# Substitutions in a minibinder against a Bacillota thiamine-binding protein domain

The surface covered by the binder comprised a stretch of β-sheet, the adjoining loops and one side of a helix. It belonged to a thiamine-binding protein domain-containing protein from Bacillota, and offered hydrophobic patches, exposed backbone and several charged side chains.

Target sequence: MAVVELTVCPLGTGTTSASSYVAGAQKILSDQDKVKYLLNPMGTVMEGDIDEIFALIRKIQEDVFDKGVGRVYSIIKVDDRRDKQASMEQKLASVKAKL

Starting 94-residue minibinder: SKEEIREIFQRIIDLLRQADIPKDAAEFMAFMAEMMKNGLETPEQIMLVIRSNQTMKEILYFLINDEGIDDPKLNEIIELANEAIAGLQEELAQ

The two are predicted to dock like this:
């Protein structure tokens, strides 16, 4: 089970709105039920099978290119835990406990 | 206060739109900073905003270090993001 955070920042000279990029990613995520997700201001946190997550990441990044930008800068943070069950709730609780 | 933090995010938005960076990147980060400004109601939202500010800083460091963009507004945005993170951490500690 993995928890992955994805941010895809377009680096184009820009005729496409930021809300269009966000809406495209949200549609891809809402059109599937294999991977749990939580939208946050700078990206998306995903929980599920690592192969399904990477397939979604590829779709989301391609959708950004399909909107006309020629370059993106993507940040992918992977926590692939196989020694106990991971979840978005457990990761958020761990961050809160360290504050 | 949360209102002071919202003012920091508004300053970040204004600087992003003036900065000499790719327009799509500026508008993407400004749109997300607007969501951060409006997402300070619950501790869970505040934790997500802290994480999002760290991500915004990573994008800004990429623009400075890898793309070689020499605009002091980027450093000012990073400093404001650090102020926002510190203030939000204080909000969570209460």
């Amino acid at each position: 089970m993995a928890v992955v955070e994805l941010t895809v920042c377009p680096l184009g000279t820009g005729t496409t709105s930021a809300s269009s990029y966000v809406a495209g990613a949200q549609k891809i995520l809402s059109d599937q039920d294999k991977v749990k997700y939580l939208l946050n201001p700078m990206g998306t946190v995903m929980e599920g099978d690592i192969d399904e997550i990477f397939a979604l990441i590829r779709k989301i990044q391609e959708d950004v290119f399909d909107k006309g930008v020629g370059r993106v800068y993507s940040i992918i943070k992977v926590d692939d835990r196989r020694d106990k069950q991971a979840s978005m709730e457990q990761k958020l609780a761990s961050v809160k406990a360290k504050l | 206060s949360k209102e002071e933090i919202r003012e920091i995010f508004q300053r970040i938005i204004d600087l992003l739109r003036q900065a000499d960076i790719p327009k799509d990147a500026a508008e993407f980060m400004a749109f997300m900073a607007e969501m951060m400004k409006n997402g300070l109601e619950t501790p869970e939202q505040i934790m997500l905003v802290i994480r999002s500010n760290q991500t915004m800083k990573e994008i800004l460091y990429f623009l400075i270090n890898d793309e070689g963009i020499d605009d002091p507004k980027l450093n000012e945005i990073i400093e404001l993001a650090n102020e926002a993170i510190a203030g939000l951490q204080e909000e969570l500690a209460q």

The binder's helix 2 ran from the target's Pro10–Gly14 segment to its Pro41–Met42 loop, while helix 3 crossed the strands bearing Glu5, Tyr73 and Lys77. All structures and binding changes were computed predictions, and none was checked by measurement.

## Mutant 1: F28Q and P43W

Predicted affinity fell with F28Q and P43W, so the starting design remained the running best. In helix 2, Phe28 had covered the target's Thr7, Cys9 and Pro10, whereas glutamine reached only Pro10. Position 43 made no stable target contact in either form, making the lost ring the likelier, though unisolated, cause.

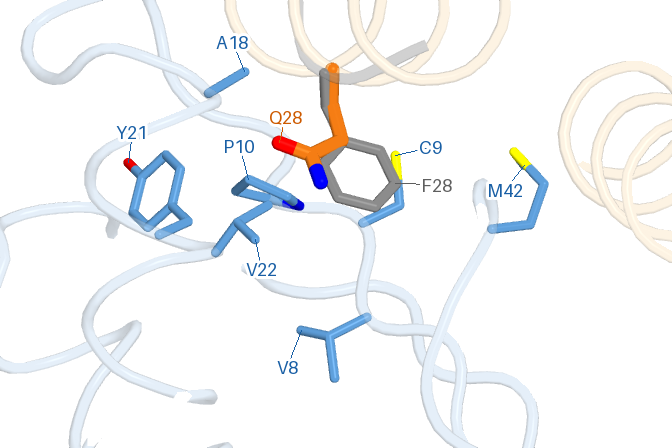
F28Q near Cys9, Pro10 and Met42, with the old side chain gray, the new one orange and target residues blue. Only one of the repeated predictions is pictured each time, with dashes for its possible hydrogen bonds; a bond that most other predictions lack is treated as absent in the text.

## Mutant 2: M56L

M56L left predicted binding essentially unchanged and was not kept. In helix 3, leucine settled against the target's Met42, which methionine had only grazed, but the closer fit brought no evident benefit.

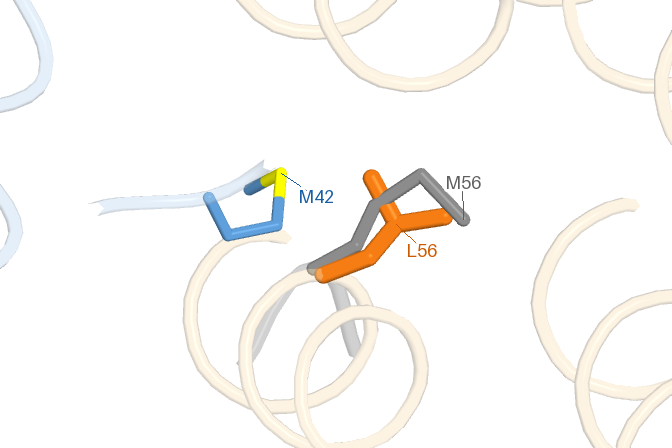
M56L beside the target's Met42.

## Mutant 3: M32N

M32N was computed to be favorable and became the running best. Like methionine, this helix 2 asparagine lay against the target's Pro41 and Met42, and the binder's Phe28 now reached Met42 too. A shorter side chain may have let that loop nestle closer to the ring.

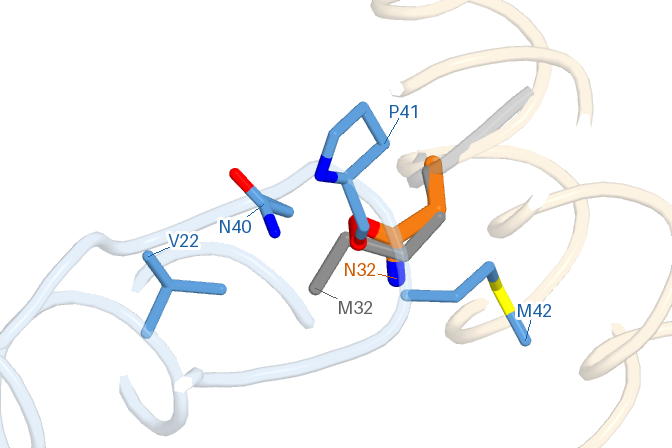
M32N by the target's Asn40, Pro41 and Met42.

## Mutant 4: D24S and I59V

Predicted affinity held steady with D24S and I59V, and neither was retained. Early in helix 2, serine kept the hydrogen bonds to the target's Gly12 but lost Gly14. In helix 3, the smaller valine touched the target's Cys9 but no longer Tyr73. The binder's Met29 gained contact with Met42, possibly compensating.

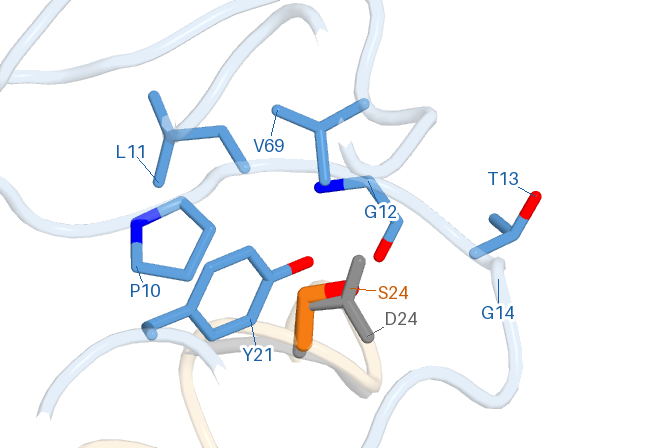
D24S along the target's Pro10–Gly14 segment.

## Mutant 5: L48I and F62M

L48I with F62M was computed to be about neutral, and the running best stood. In helix 3, Ile48 kept the target's Asn40 but gave up Leu38. Met62 covered the target's Leu11 and Tyr73 as phenylalanine had, suggesting that this patch did not require a ring.

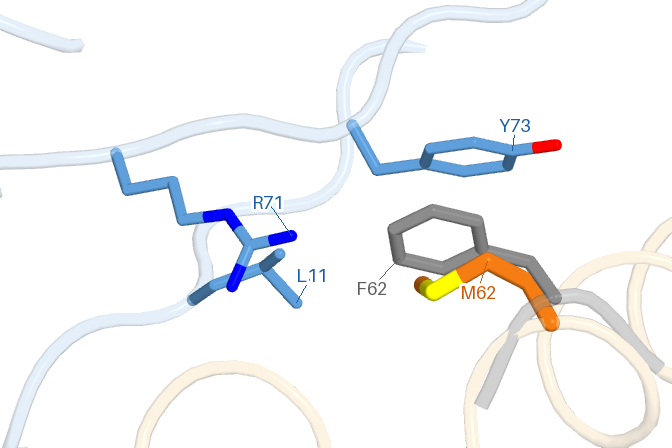
F62M beside the target's Leu11, Arg71 and Tyr73.

## Mutant 6: A25R and F62M

Predicted affinity fell sharply with A25R and F62M, which were discarded. The complex could not be modelled reliably, leaving the new contacts unknown. Because F62M had been tolerated alongside L48I, suspicion fell on arginine. The backbone of Ala25, in helix 2, had hydrogen-bonded to the target's Pro10, and so close an approach probably left little room for bulk.

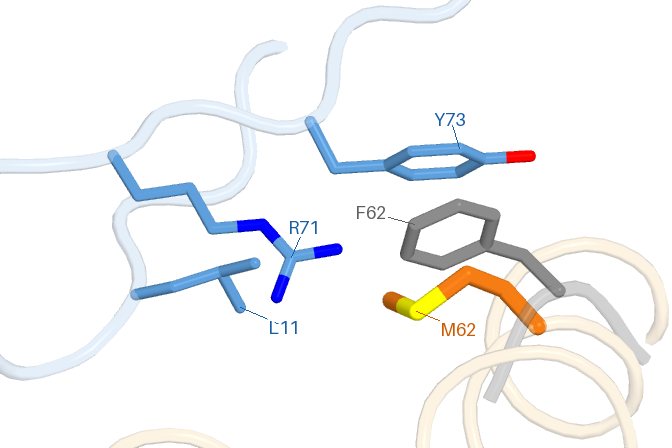
F62M with the target's Leu11, Arg71 and Tyr73.

## Mutant 7: F28H and F31Q

F28H with F31Q was computed to be unfavorable and was dropped. His28 hydrogen-bonded to the target's Val8 backbone but lost Thr7 and Met42. One turn along, Phe31 had spanned Ala18, Ser19 and Val22 on the target's helix, while glutamine touched only Ala18. Either polar replacement could have sacrificed useful hydrophobic burial.

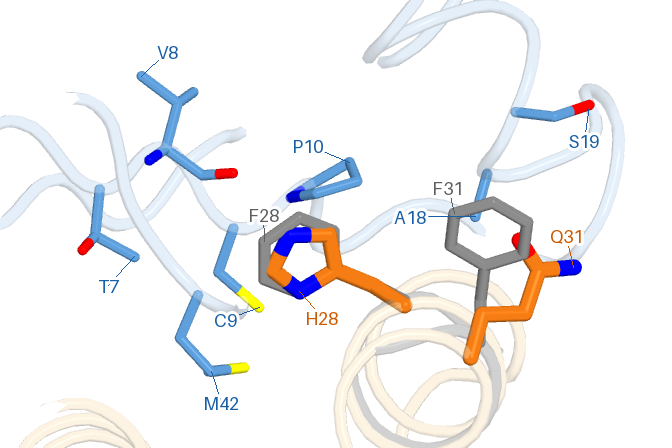
F28H and F31Q facing the target's Thr7–Pro10, Ala18 and Ser19.

## Mutant 8: K23G and R51K

Predicted binding was about the same with K23G and R51K, so neither was adopted. Gly23 lost contact with the target's Thr13 and Gly14 but kept the backbone hydrogen bond to Gly12, which needs no side chain. In helix 3, Lys51 preserved the positive charge and the salt bridge to the target's Glu5.

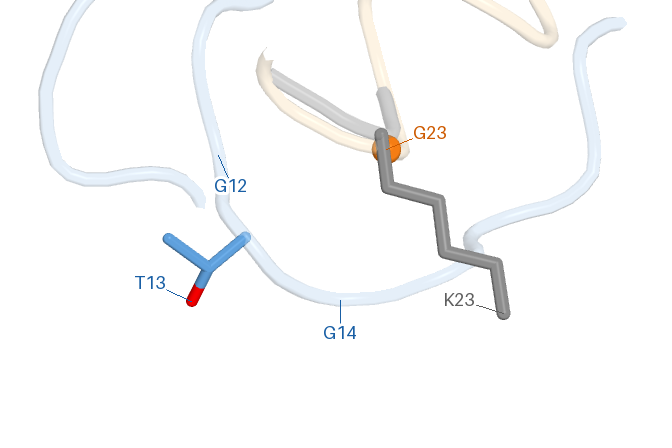
K23G next to the target's Gly12, Thr13 and Gly14.

## Mutant 9: M35L and L48I

Predicted affinity rose with M35L and L48I, and both joined M32N in the running best. In helix 2, Leu35 rested on the target's Pro41 as methionine had, and Ile48 again kept Asn40 while losing Leu38. These contacts did not explain the gain. Leucine's lower flexibility may have helped, but neither substitution was tested alone.

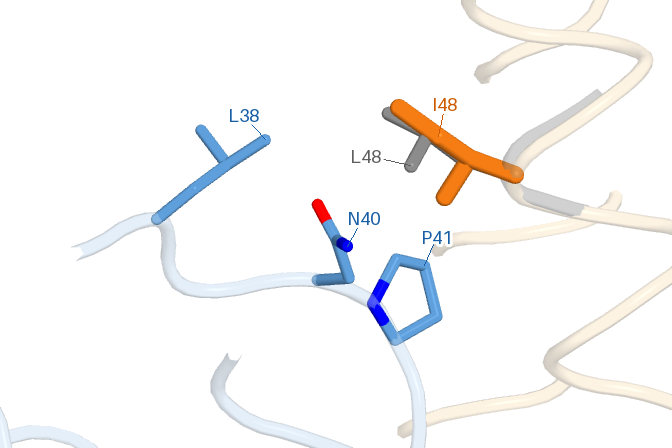
L48I near the target's Leu38, Asn40 and Pro41.

## Mutant 10: M56L

On the new running best, M56L again left predicted binding unchanged and was set aside. Here both methionine and leucine lay against the target's Met42, apparently as interchangeable hydrophobic partners.

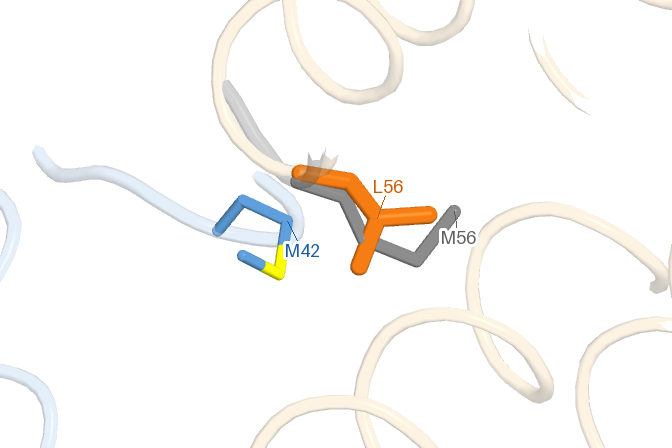
M56L with the target's Met42.

## Mutant 11: E67N

E67N made little difference to predicted affinity and was not carried forward. The salt bridge from helix 3 to the target's Arg71 became a hydrogen bond, so a neutral polar partner seemed sufficient.

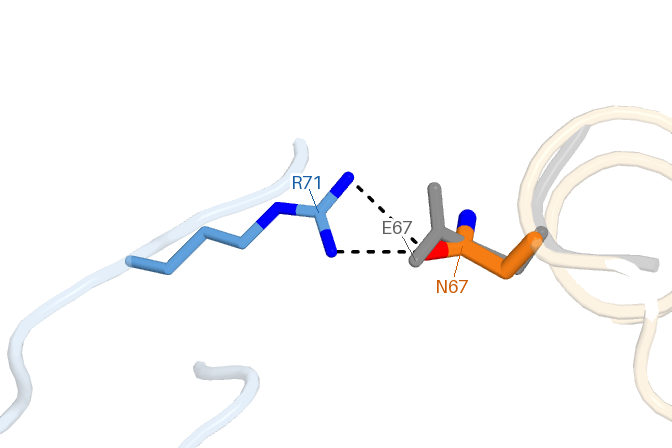
E67N opposite the target's Arg71.

## Mutant 12: M56R

Predicted binding was reduced by M56R, which was rejected. Arginine only brushed the target's Met42, the binder's Ser52 lost its hold on Pro41, and Asn32 switched its hydrogen bond from the Met42 backbone to that of Pro41. Since leucine was tolerated, a long, charged side chain probably disturbed the fit around this hydrophobic loop.

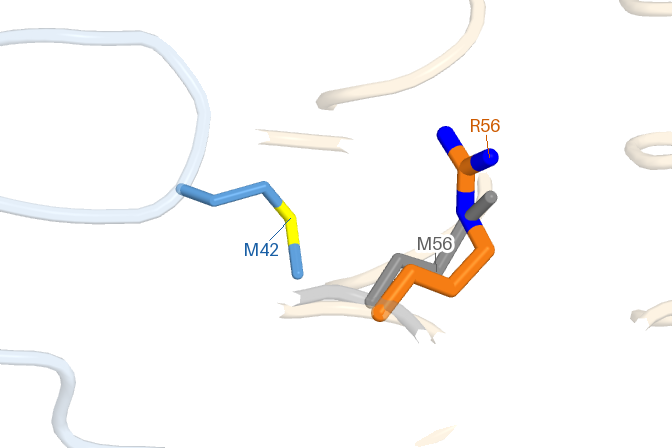
M56R near the target's Met42.

## Mutant 13: E27D and M56L

E27D with M56L was computed to be roughly neutral and was not kept. Either acid at position 27 in helix 2 merely skimmed the target's Ala18, and leucine again preserved the contact with Met42.

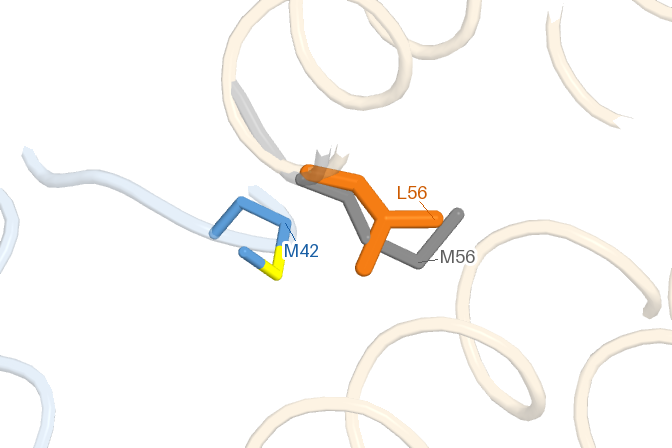
M56L alongside the target's Met42.

## Mutant 14: L63Y and E67D

Predicted affinity was far lower with L63Y and E67D, and the running best stood. In helix 3, Tyr63 pressed against the target's Leu11, which leucine had hardly reached, while Asp67 kept the Arg71 salt bridge. However, the binder's Lys23 and Asp24 lost hydrogen bonds to the target's Gly12. The bulky tyrosine may have displaced that loop, although its effect was not isolated.

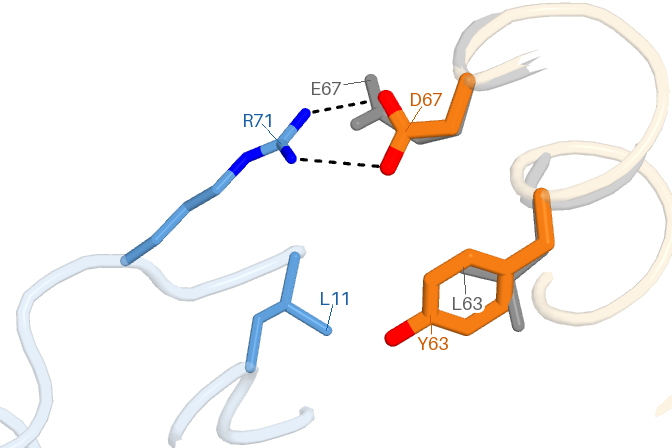
L63Y and E67D by the target's Leu11 and Arg71.

## Mutant 15: R51Q

With R51Q, predicted affinity scarcely moved, and arginine was retained. Glutamine gave up the salt bridge to the target's Glu5 but also removed a positive charge near its Lys77. The lost attraction and relieved repulsion may have cancelled.

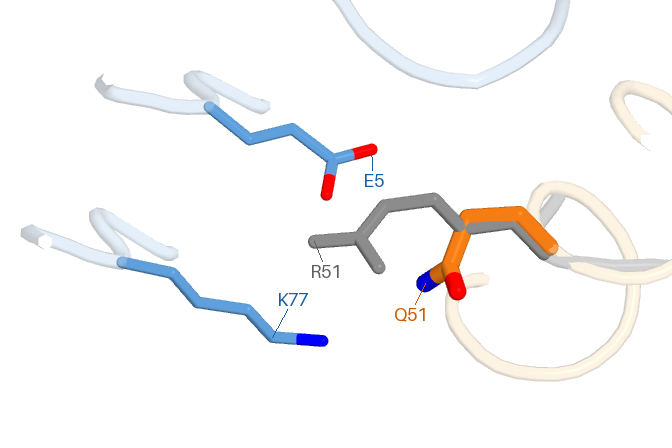
R51Q near the target's Glu5 and Lys77.

## Mutant 16: F31Y

Predicted binding was effectively unchanged by F31Y, which was not adopted. Tyrosine covered the target's Ala18, Ser19 and Val22 just as phenylalanine had, suggesting that the hydroxyl was accommodated but added little.

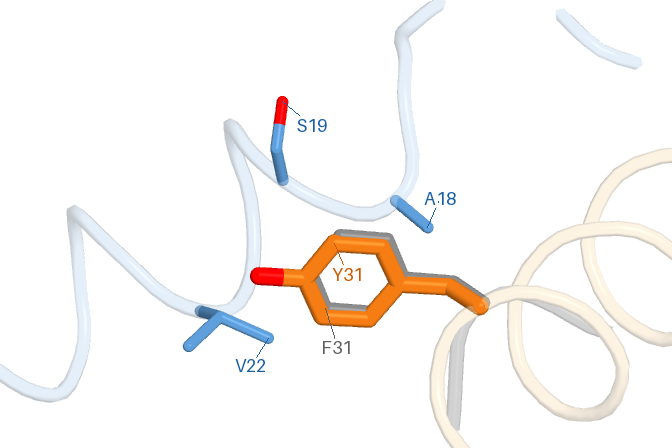
F31Y against the target's Ala18, Ser19 and Val22.

## Mutant 17: F28W and I59L

F28W and I59L together left predicted affinity level and were not kept. Both preserved the earlier contacts, with Trp28 adding the target's Val8 and Tyr21, and Leu59 adding Met42 and Ile75. The contacts did not reveal why wider coverage brought no gain.

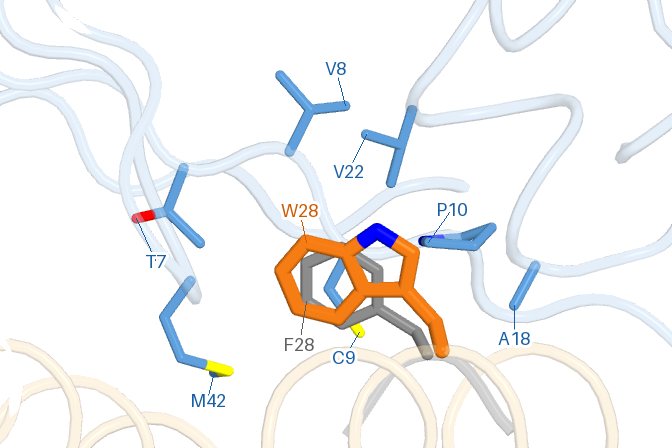
F28W among the target's Thr7–Pro10, Val22 and Met42.

## Mutant 18: R51H and F62I

Predicted affinity decreased with R51H and F62I, and both were dropped. His51 replaced the salt bridge to the target's Glu5 with a hydrogen bond. Ile62 lost the target's Leu11, and the binder's Ile59 lost Tyr73. Given the tolerance for Gln51 and Met62, isoleucine's shorter, branched shape was the more plausible, though unproven, cause.

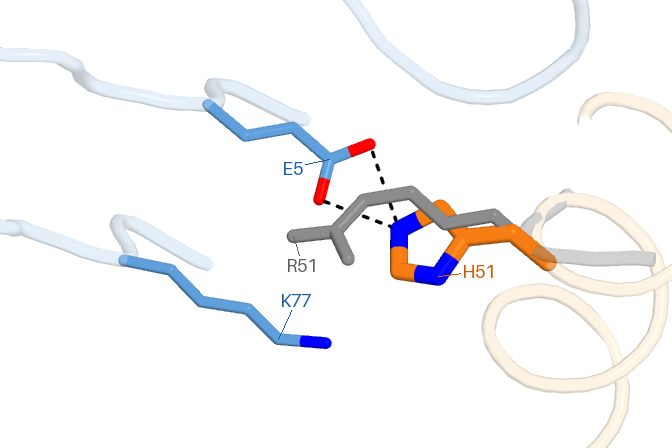
R51H beside the target's Glu5 and Lys77.

## Mutant 19: F28Y and S52M

F28Y with S52M was computed to be unfavorable, leaving the running best in place. Tyr28 kept the ring's contacts and hydrogen-bonded to the target's Pro41 backbone. In helix 3, Met52 lost serine's hydrogen bond and snug fit at Pro41 and Met42, and the binder's Met36 and Ile48 also lost their target contacts. Methionine may have been too large, but tyrosine could have contributed.

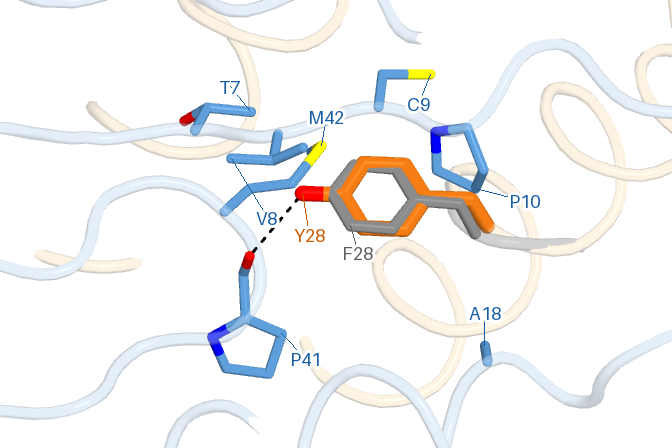
F28Y near the target's Thr7–Pro10, Pro41 and Met42.

## The final design

The overall best was mutant 9, carrying M32N, M35L and L48I. Its predicted affinity was higher than that of the starting design, and its interface was modelled with confidence.

Final sequence: SKEEIREIFQRIIDLLRQADIPKDAAEFMAFNAELMKNGLETPEQIMIVIRSNQTMKEILYFLINDEGIDDPKLNEIIELANEAIAGLQEELAQ

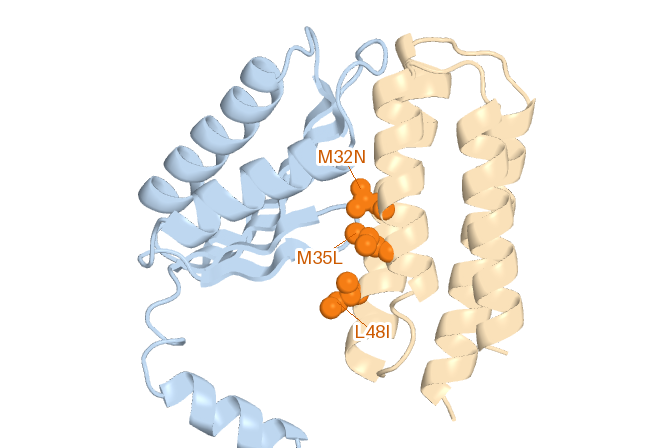
The final complex, with the target pale blue, the binder pale orange and the M32N, M35L and L48I side chains as orange spheres.

## What this target wants from a binder

The predictions favored hydrophobic aromatic rings at binder positions 28 and 31, over the target's Thr7–Pro10 strand and neighboring helix. Larger rings offered no clear advantage, and mutants with glutamine or histidine there fared worse. Binder residues 23–25 held the target's Pro10 and Gly12 through backbone hydrogen bonds, with position 25 apparently needing to stay small.

Around the target's Pro41 and Met42, the models favored asparagine at binder position 32, leucine at 35 together with isoleucine at 48, a small hydrogen-bonding serine at 52, and methionine or leucine at 56. Hydrophobic side chains suited 59 and 62, the latter preferably long enough to span the target's Leu11 and Tyr73. The salt bridges from binder positions 51 and 67 were individually dispensable.

The predictions argued against arginine at 56 and, less certainly because the substitutions were paired, against added bulk at 25, 52 and 63.